A two-helix minibinder against a sterol carrier protein

Target, a sterol carrier protein from Halobacteriales: MADGLIFPSSEWFDNYQEKVNNSEEYAEKSAGWGVDFNGDFIFKMTDMPLDEIDVDAMPEHLQDELDQYVSEGASGHTGQTFVGLEDGECTDAYLIESEDEVDNGFKLTGTYENWVELTKGNIGAVDGMMSGKFELDGDMQKILQYSDAATLLTECATEVDTVFAHEEY

Starting binder: DESDFFSSDDEKRELIELLERFSRRSEERIDARLEEMEEKIERTKDEEEREELERELQDYSDRSEEGMERFTDRFLRQLEQ

Co-folded model of the target and the binder:
């Protein structure tokens, strides 16, 4: 039962939010973020490898989340998460069915594989944007100005005890 | 020119310097990775494996250059707004 948390499940993001909110360094480096502008994110994952995963072997609640939150379209199977970030705090971290459910100022899109690499700490968020592994919709100037905070958000992700479905199932 | 849009011009200059700093950092990382791949190619004796590594190196170089160009173009377009 202590197998870790499946990325990108609701449980994973609950723990991620806790890691961010317990980071004093993140609070310091992200001071001012989202104060006079909408600093909230949609994180969008494409090309999820559901055809390569034994979904039926997954816990039932995770199967329910796949059914509810993952859709299929031109970019393969996709999932989206809303992450609220404001002035040193992560105010929200939850799965969404549609962009219409939230009011985001930023959207960061990448393949499942690229998100896995970022979650492992193998690539940085800014470096991924500059190399084309992630596509940012939003104010690129703000992202570069707060690059230290972006690095700390990625470090927080590496602190979650993560299990990847494509490796486990 | 500075009296009319002084804070805007200073802000744009700072943002361009920031872009230049991250671009240099990204180029350094790309160059370091290319050097690692070249060293691996040099140590690889099997011709078929060596040819695959050379293709991977070229693909990495091409994608990295294209990615940086796209990011820079988008950044500068936003700055002109």
């Amino acid at each position: 039962m202590a197998d870790g948390l499946i990325f990108p499940s609701s449980e994973w993001f609950d723990n991620y939010q806790e890691k961010v909110n317990n980071s004093e360094e993140y609070a310091e480096k992200s001071a001012g973020w989202g104060v006079d502008f909408n600093g909230d994110f949609i994180f969008k994952m494409t090309d999820m490898p559901l055809d390569e995963i034994d979904v039926d072997a997954m816990p039932e609640h995770l199967q329910d989340e796949l059914d509810q939150y993952v859709s299929e379209g031109a970019s393969g199977h996709t999932g989206q998460t809303f992450v609220g970030l404001e002035d040193g705090e992560c105010t929200d971290a939850y799965l969404i069915e549609s962009e219409d459910e939230v009011d985001n100022g930023f959207k960061l899109t990448g393949t499942y594989e690229n998100w896995v690499e970022l979650t492992k700490g193998n690539i940085g968020a800014v470096d991924g944007m500059m190399s084309g592994k992630f596509e940012l919709d939003g104010d690129m100037q703000k992202i570069l100005q707060y690059s230290d905070a972006a690095t700390l958000l990625t470090e927080c992700a590496t602190e979650v005890d993560t299990v990847f479905a494509h490796e486990e199932y | 020119d500075e009296s009319d849009f002084f804070s805007s011009d200073d802000e744009k200059r700072e943002l361009i310097e920031l872009l230049e700093r991250f671009s240099r950092r990204s180029e350094e990382r790309i160059d370091a990775r290319l050097e690692e791949m070249e060293e691996k190619i040099e140590r690889t004796k099997d011709e078929e494996e060596r040819e695959e590594l050379e293709r991977e190196l070229q693909d990495y170089s091409d994608r990295s250059e294209e990615g940086m160009e796209r990011f820079t173009d988008r950044f500068l377009r936003q700055l002109e707004q």

The site centres on a hydrophobic patch formed by the target's V126, M129, M130, M140 and L144, with charged D127, K133 and E135 at its rim. The starting binder approaches it with L15, L18, F22 and R29 on helix 1, and M68, F71, R74 and Q78 on helix 2. The binder has 81 residues, so higher numbers always belong to the target.

All structures and outcomes here are computed predictions, untested by experiment. Each trial modifies the baseline, the best design so far, and is compared with it.

1. L19D and F71V together score far below the starting design. L19 on helix 1 only grazes the target's L144, but F71 on helix 2 rests against M129, M130, M140 and L144. The variant cannot be placed reliably on the target. A smaller side chain at 71 and a charge beside the hydrophobic patch could each be responsible.

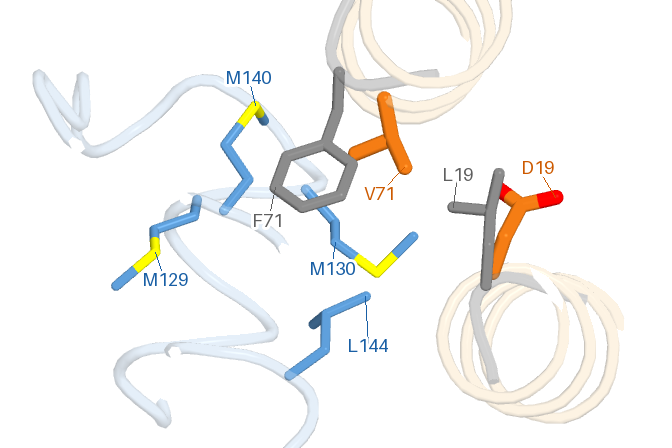
F71V and L19D, overlaid on the earlier pose near target M129, M130, M140 and L144, with old side chains gray, new ones orange and target residues blue. The close-ups each come from a single predicted structure, whose polar contacts are dashed; the text follows the consensus of the predictions, so the two can differ.

2. F71M alone is predicted to weaken binding greatly. Again, no dependable pose emerges. Methionine is hydrophobic, but its flexible chain probably cannot replace the broad, rigid ring that lies among the target's methionines.

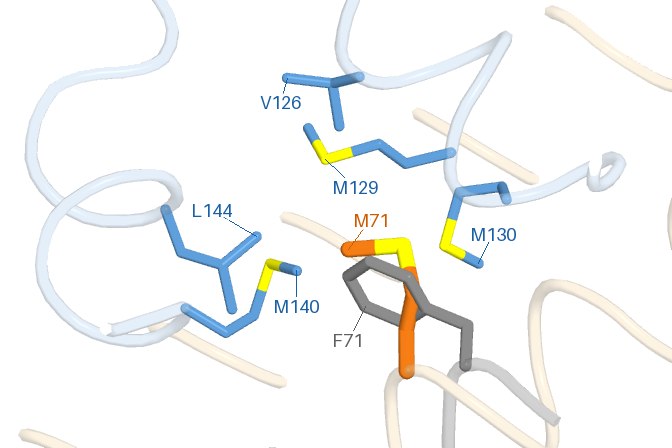
F71M with target V126, M129, M130, M140 and L144.

3. S26T ranks far higher and becomes the baseline. Serine at this helix 1 position hardly reaches the target's M130, whereas threonine sits against both M130 and S131. The added methyl group likely fills a small gap while preserving a hydroxyl near the polar rim.

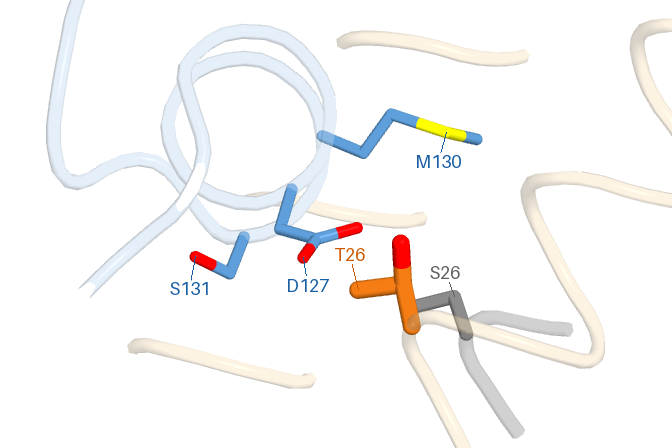
S26T with target D127, M130 and S131.

4. F22A, R29W, R63Q and R74K are together predicted to improve binding, and all are carried forward. A22 keeps the target's M130 and L144 but gives up V126 and S147. At 29, a salt bridge to D127 gives way to tryptophan packing against I123 and D127. Q63, like the arginine, only brushes S131, and K74 preserves the salt bridge to E135, the hydrogen bond to the L136 backbone and contact with M140. Elsewhere, the binder's Y60 and S64 gain contacts with K133. No single substitution can be credited.

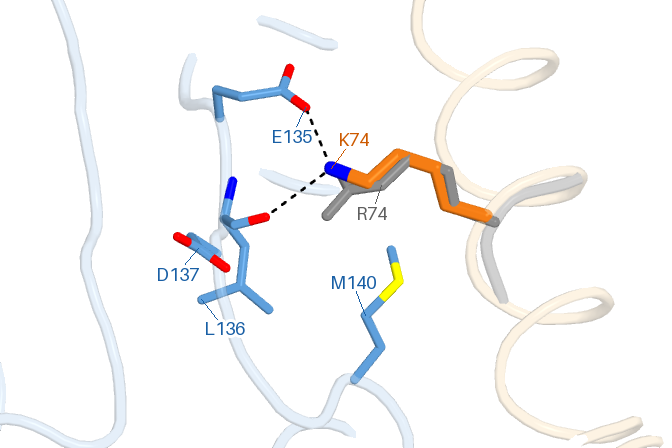
R74K with target E135, L136, D137 and M140.

5. L15I scores about level with the baseline and is not kept. Leucine on helix 1 touches the target's Q141 and Q145, while isoleucine reaches only Q141. This suggests that its contact with Q145 contributes little.

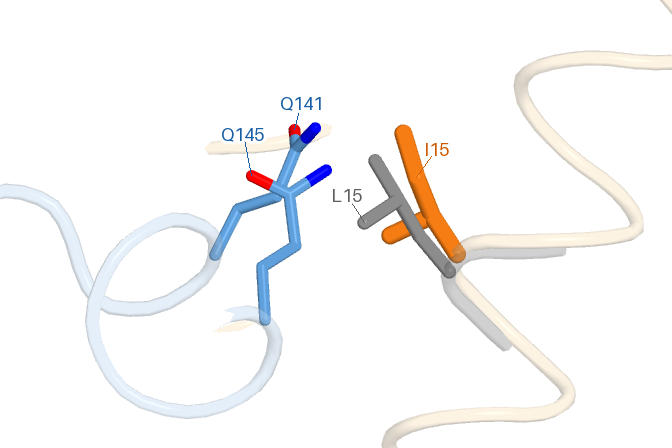
L15I with target Q141 and Q145.

6. W29H with Y60P is strongly disfavored by the calculation. H29 hydrogen-bonds to the target's D127 but no longer covers I123. P60 loses tyrosine's contact with K133, and the binder's S64 and L15 lose K133 and Q145, respectively. Proline lacks a backbone NH and may distort helix 2, though the smaller ring at 29 may also matter.

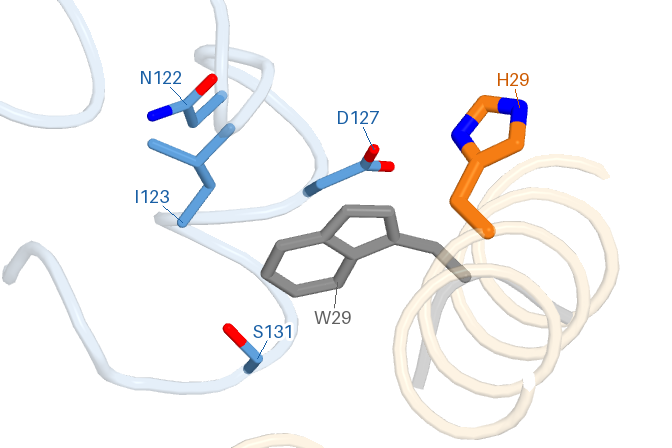
W29H with target N122, I123, D127 and S131.

7. F71L ranks far lower. Leucine still meets the target's M130 and M140 but misses M129 and L144, and the binder's K74 and Q78 stop packing against M140. The phenyl ring appears both to span the patch and to help seat its neighbours on helix 2.

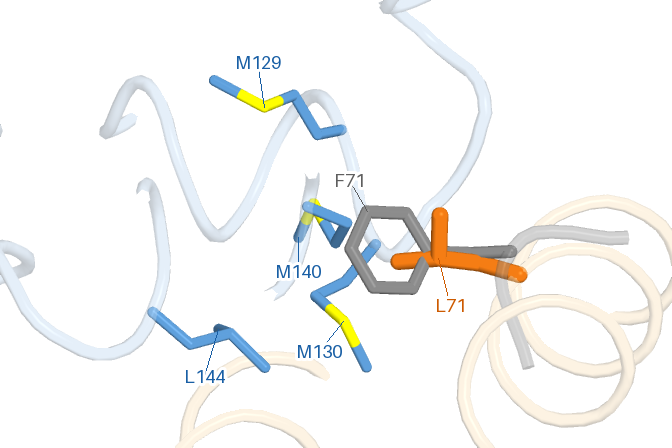
F71L with target M129, M130, M140 and L144.

8. M68L leaves predicted binding essentially unchanged, and the baseline keeps methionine. Either residue lies against the target's M130 and makes a backbone-to-backbone hydrogen bond with it. That bond needs no particular side chain, which may explain the tolerance for another hydrophobic residue of similar size.

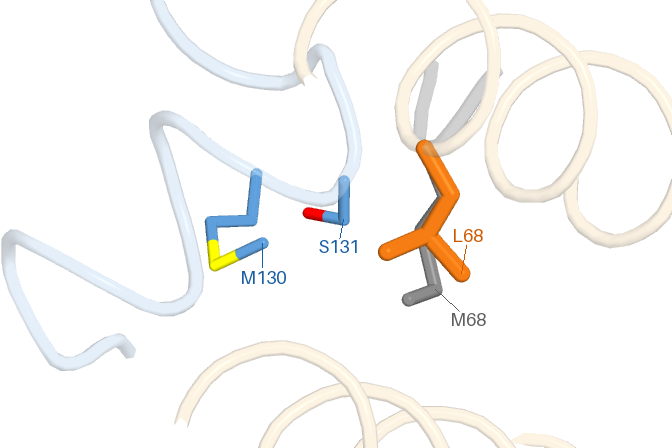
M68L with target M130 and S131.

9. T26Q, Y60I, F71Y and F75L are predicted to impair binding severely. In the baseline, T26 hydrogen-bonds to the target's D127, Y60 leans on K133, F71 covers the hydrophobic patch, and F75 meets M140, Q141 and L144. The variant has no trustworthy pose to compare. Burying a tyrosine hydroxyl at 71 or crowding position 26 could be costly, as could removing the rings at 60 and 75.

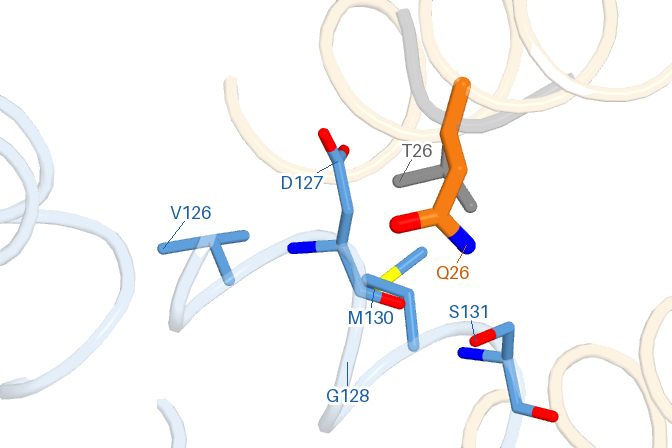
T26Q, overlaid on the earlier pose, with target V126, D127, M130 and S131.

10. F71E scores far below the baseline. Of phenylalanine's partners on the target, glutamate retains only M130. The binder also loses the hydrogen bonds from M68 to M130 and from K74 to L136, along with A22's contact with M130, although W29 gains N122. A carboxylate probably pays heavily for shedding water against this nonpolar surface.

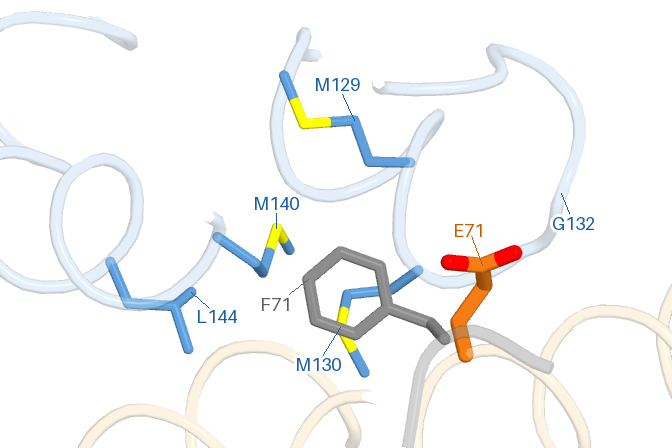
F71E with target M129, M130, G132, M140 and L144.

11. With T26I and S64E, the design ranks far lower. Isoleucine keeps threonine's packing against the target's D127, M130 and S131 but has no hydroxyl to bond with D127. On helix 2, E64 replaces a hydrogen bond to K133 with a salt bridge, while the binder's Y60 loses K133 and L15 loses Q145. Either substitution may be at fault, and a new salt bridge evidently does not guarantee a gain.

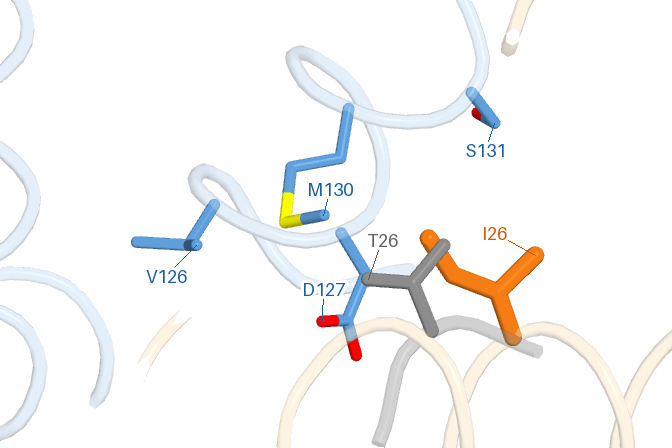
T26I with target V126, D127, M130 and S131.

12. R25H and Y60F are predicted to strengthen binding, and both enter the baseline. R25 on helix 1 only skims the target's V126 and D127, whereas H25 hydrogen-bonds to D127. F60 lies against K133 as tyrosine does, and the binder's A22 loses contact with M130. The new hydrogen bond is a plausible source of the gain, but neither substitution is tested alone.

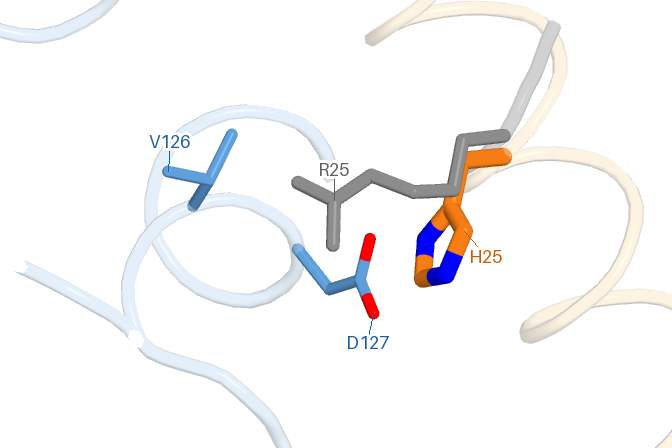
R25H with target V126 and D127.

13. The combination of T26E, F60L, Q63R and F75L is heavily disfavored. Its placement is too uncertain to assign contacts. Glutamate at 26 would replace a hydrogen-bond donor to the target's D127 with a repelling charge, and the leucines remove rings from K133 and the M140 region. Q63 has only a marginal contact with S131 to lose, so it seems the least likely cause.

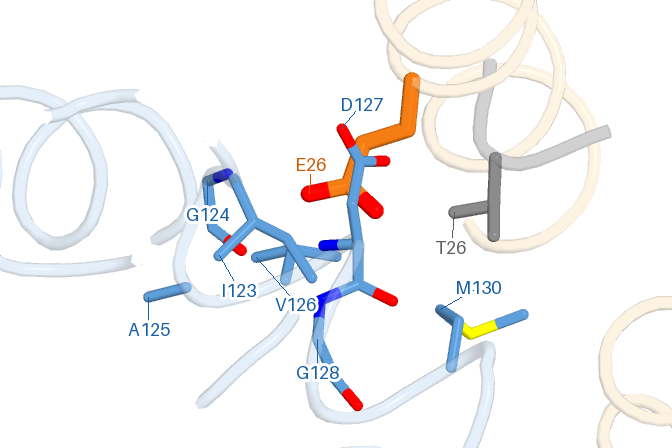
T26E, overlaid on the earlier pose, with target I123, V126, D127 and M130.

14. L18I with S64T ranks about the same, so the baseline stands. I18 keeps the target's L144 but loses Q145, and T64 touches S131 in place of serine's hydrogen bond to K133. These contacts seem adjustable, although opposing effects could be cancelling.

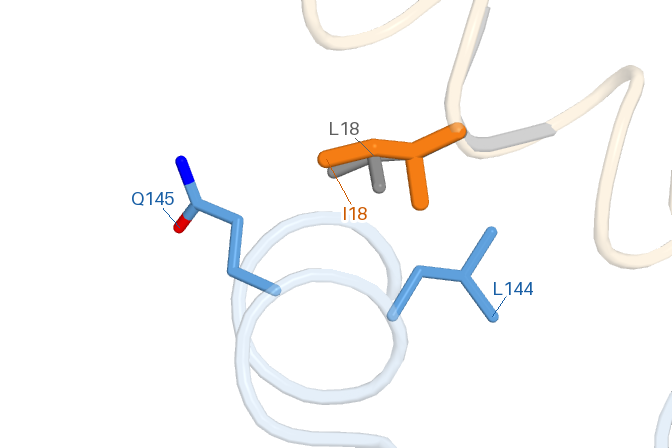
L18I with target L144 and Q145.

15. R33H, S64D, M68L and F75G are predicted to weaken binding sharply. No reliable complex results. R33 has no stable target contact, and M68L alone is neutral in trial 8, so suspicion falls on the others. Glycine at 75 removes the ring covering the target's M140, Q141 and L144 and tends to destabilize helices, while D64 alters a hydrogen-bond partner of K133.

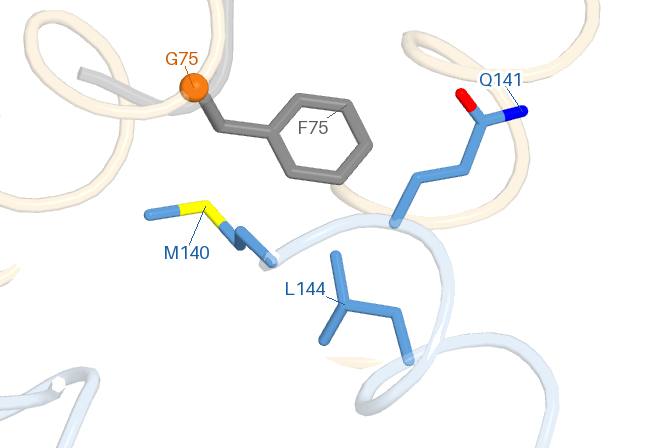
F75G with target M140, Q141 and L144.

16. L18Q, L19F, F60W and G67A score below the baseline and are not kept. Q18 retains the target's Q145 but loses L144. F19 still meets M130 and L144, W60 still meets K133, and A67 turns a glancing contact with S131 into packing. Elsewhere in the binder, I30 gains S131, but T26 loses it, F71 loses L144, and R70 loses its salt bridge to E135. The added bulk may shift the helices out of their earlier fit.

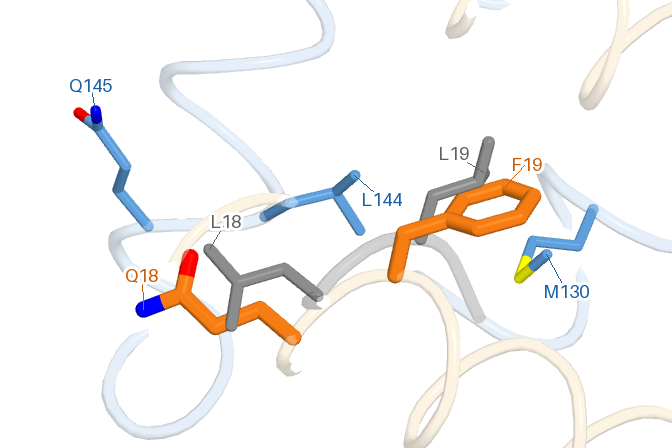
L19F and L18Q with target M130, L144 and Q145.

The best design overall is the baseline from trial 12, carrying F22A, R25H, S26T, R29W, Y60F, R63Q and R74K. It ranks far above the start, and its interface is predicted with confidence.

Final binder: DESDFFSSDDEKRELIELLERASRHTEEWIDARLEEMEEKIERTKDEEEREELERELQDFSDQSEEGMERFTDKFLRQLEQ

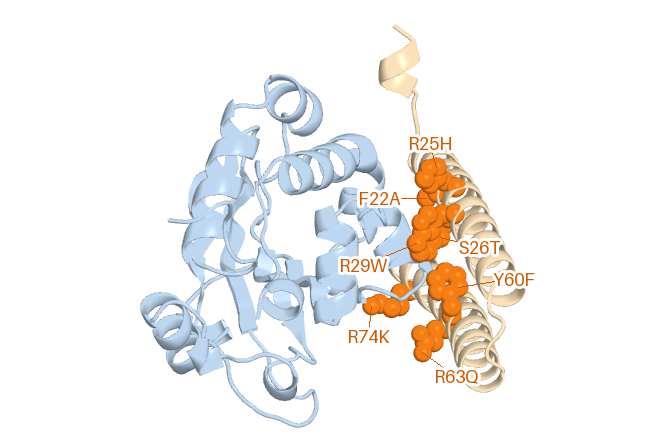
The final complex, with the target pale blue, the binder pale orange and side chains that differ from the start as orange spheres.

Against this target, the predictions favor phenylalanine at binder position 71, spanning the target's M129, M130, M140 and L144. Methionine, leucine and glutamate each fare far worse there. The binder's L18, L19 and F75 extend the hydrophobic cover, although they are changed only in combinations. At 26, the calculation favors threonine, which offers compact packing and, in the final design, a hydrogen bond to the target's D127.

Around the rim, the favored design places H25 and W29 by the target's D127, an aromatic residue at 60 and serine at 64 by K133, and positive side chains at 70 and 74 by E135, while Q78 hydrogen-bonds to the target's backbone. Binder positions 15, 18, 64 and 68 tolerate the conservative substitutions tried. The predictions argue most clearly against replacing F71. With less certainty, because the evidence comes from combined substitutions, they also argue against larger or acidic residues at 26, smaller ones at 75, acidic ones at 64, and introducing proline or glycine into helix 2.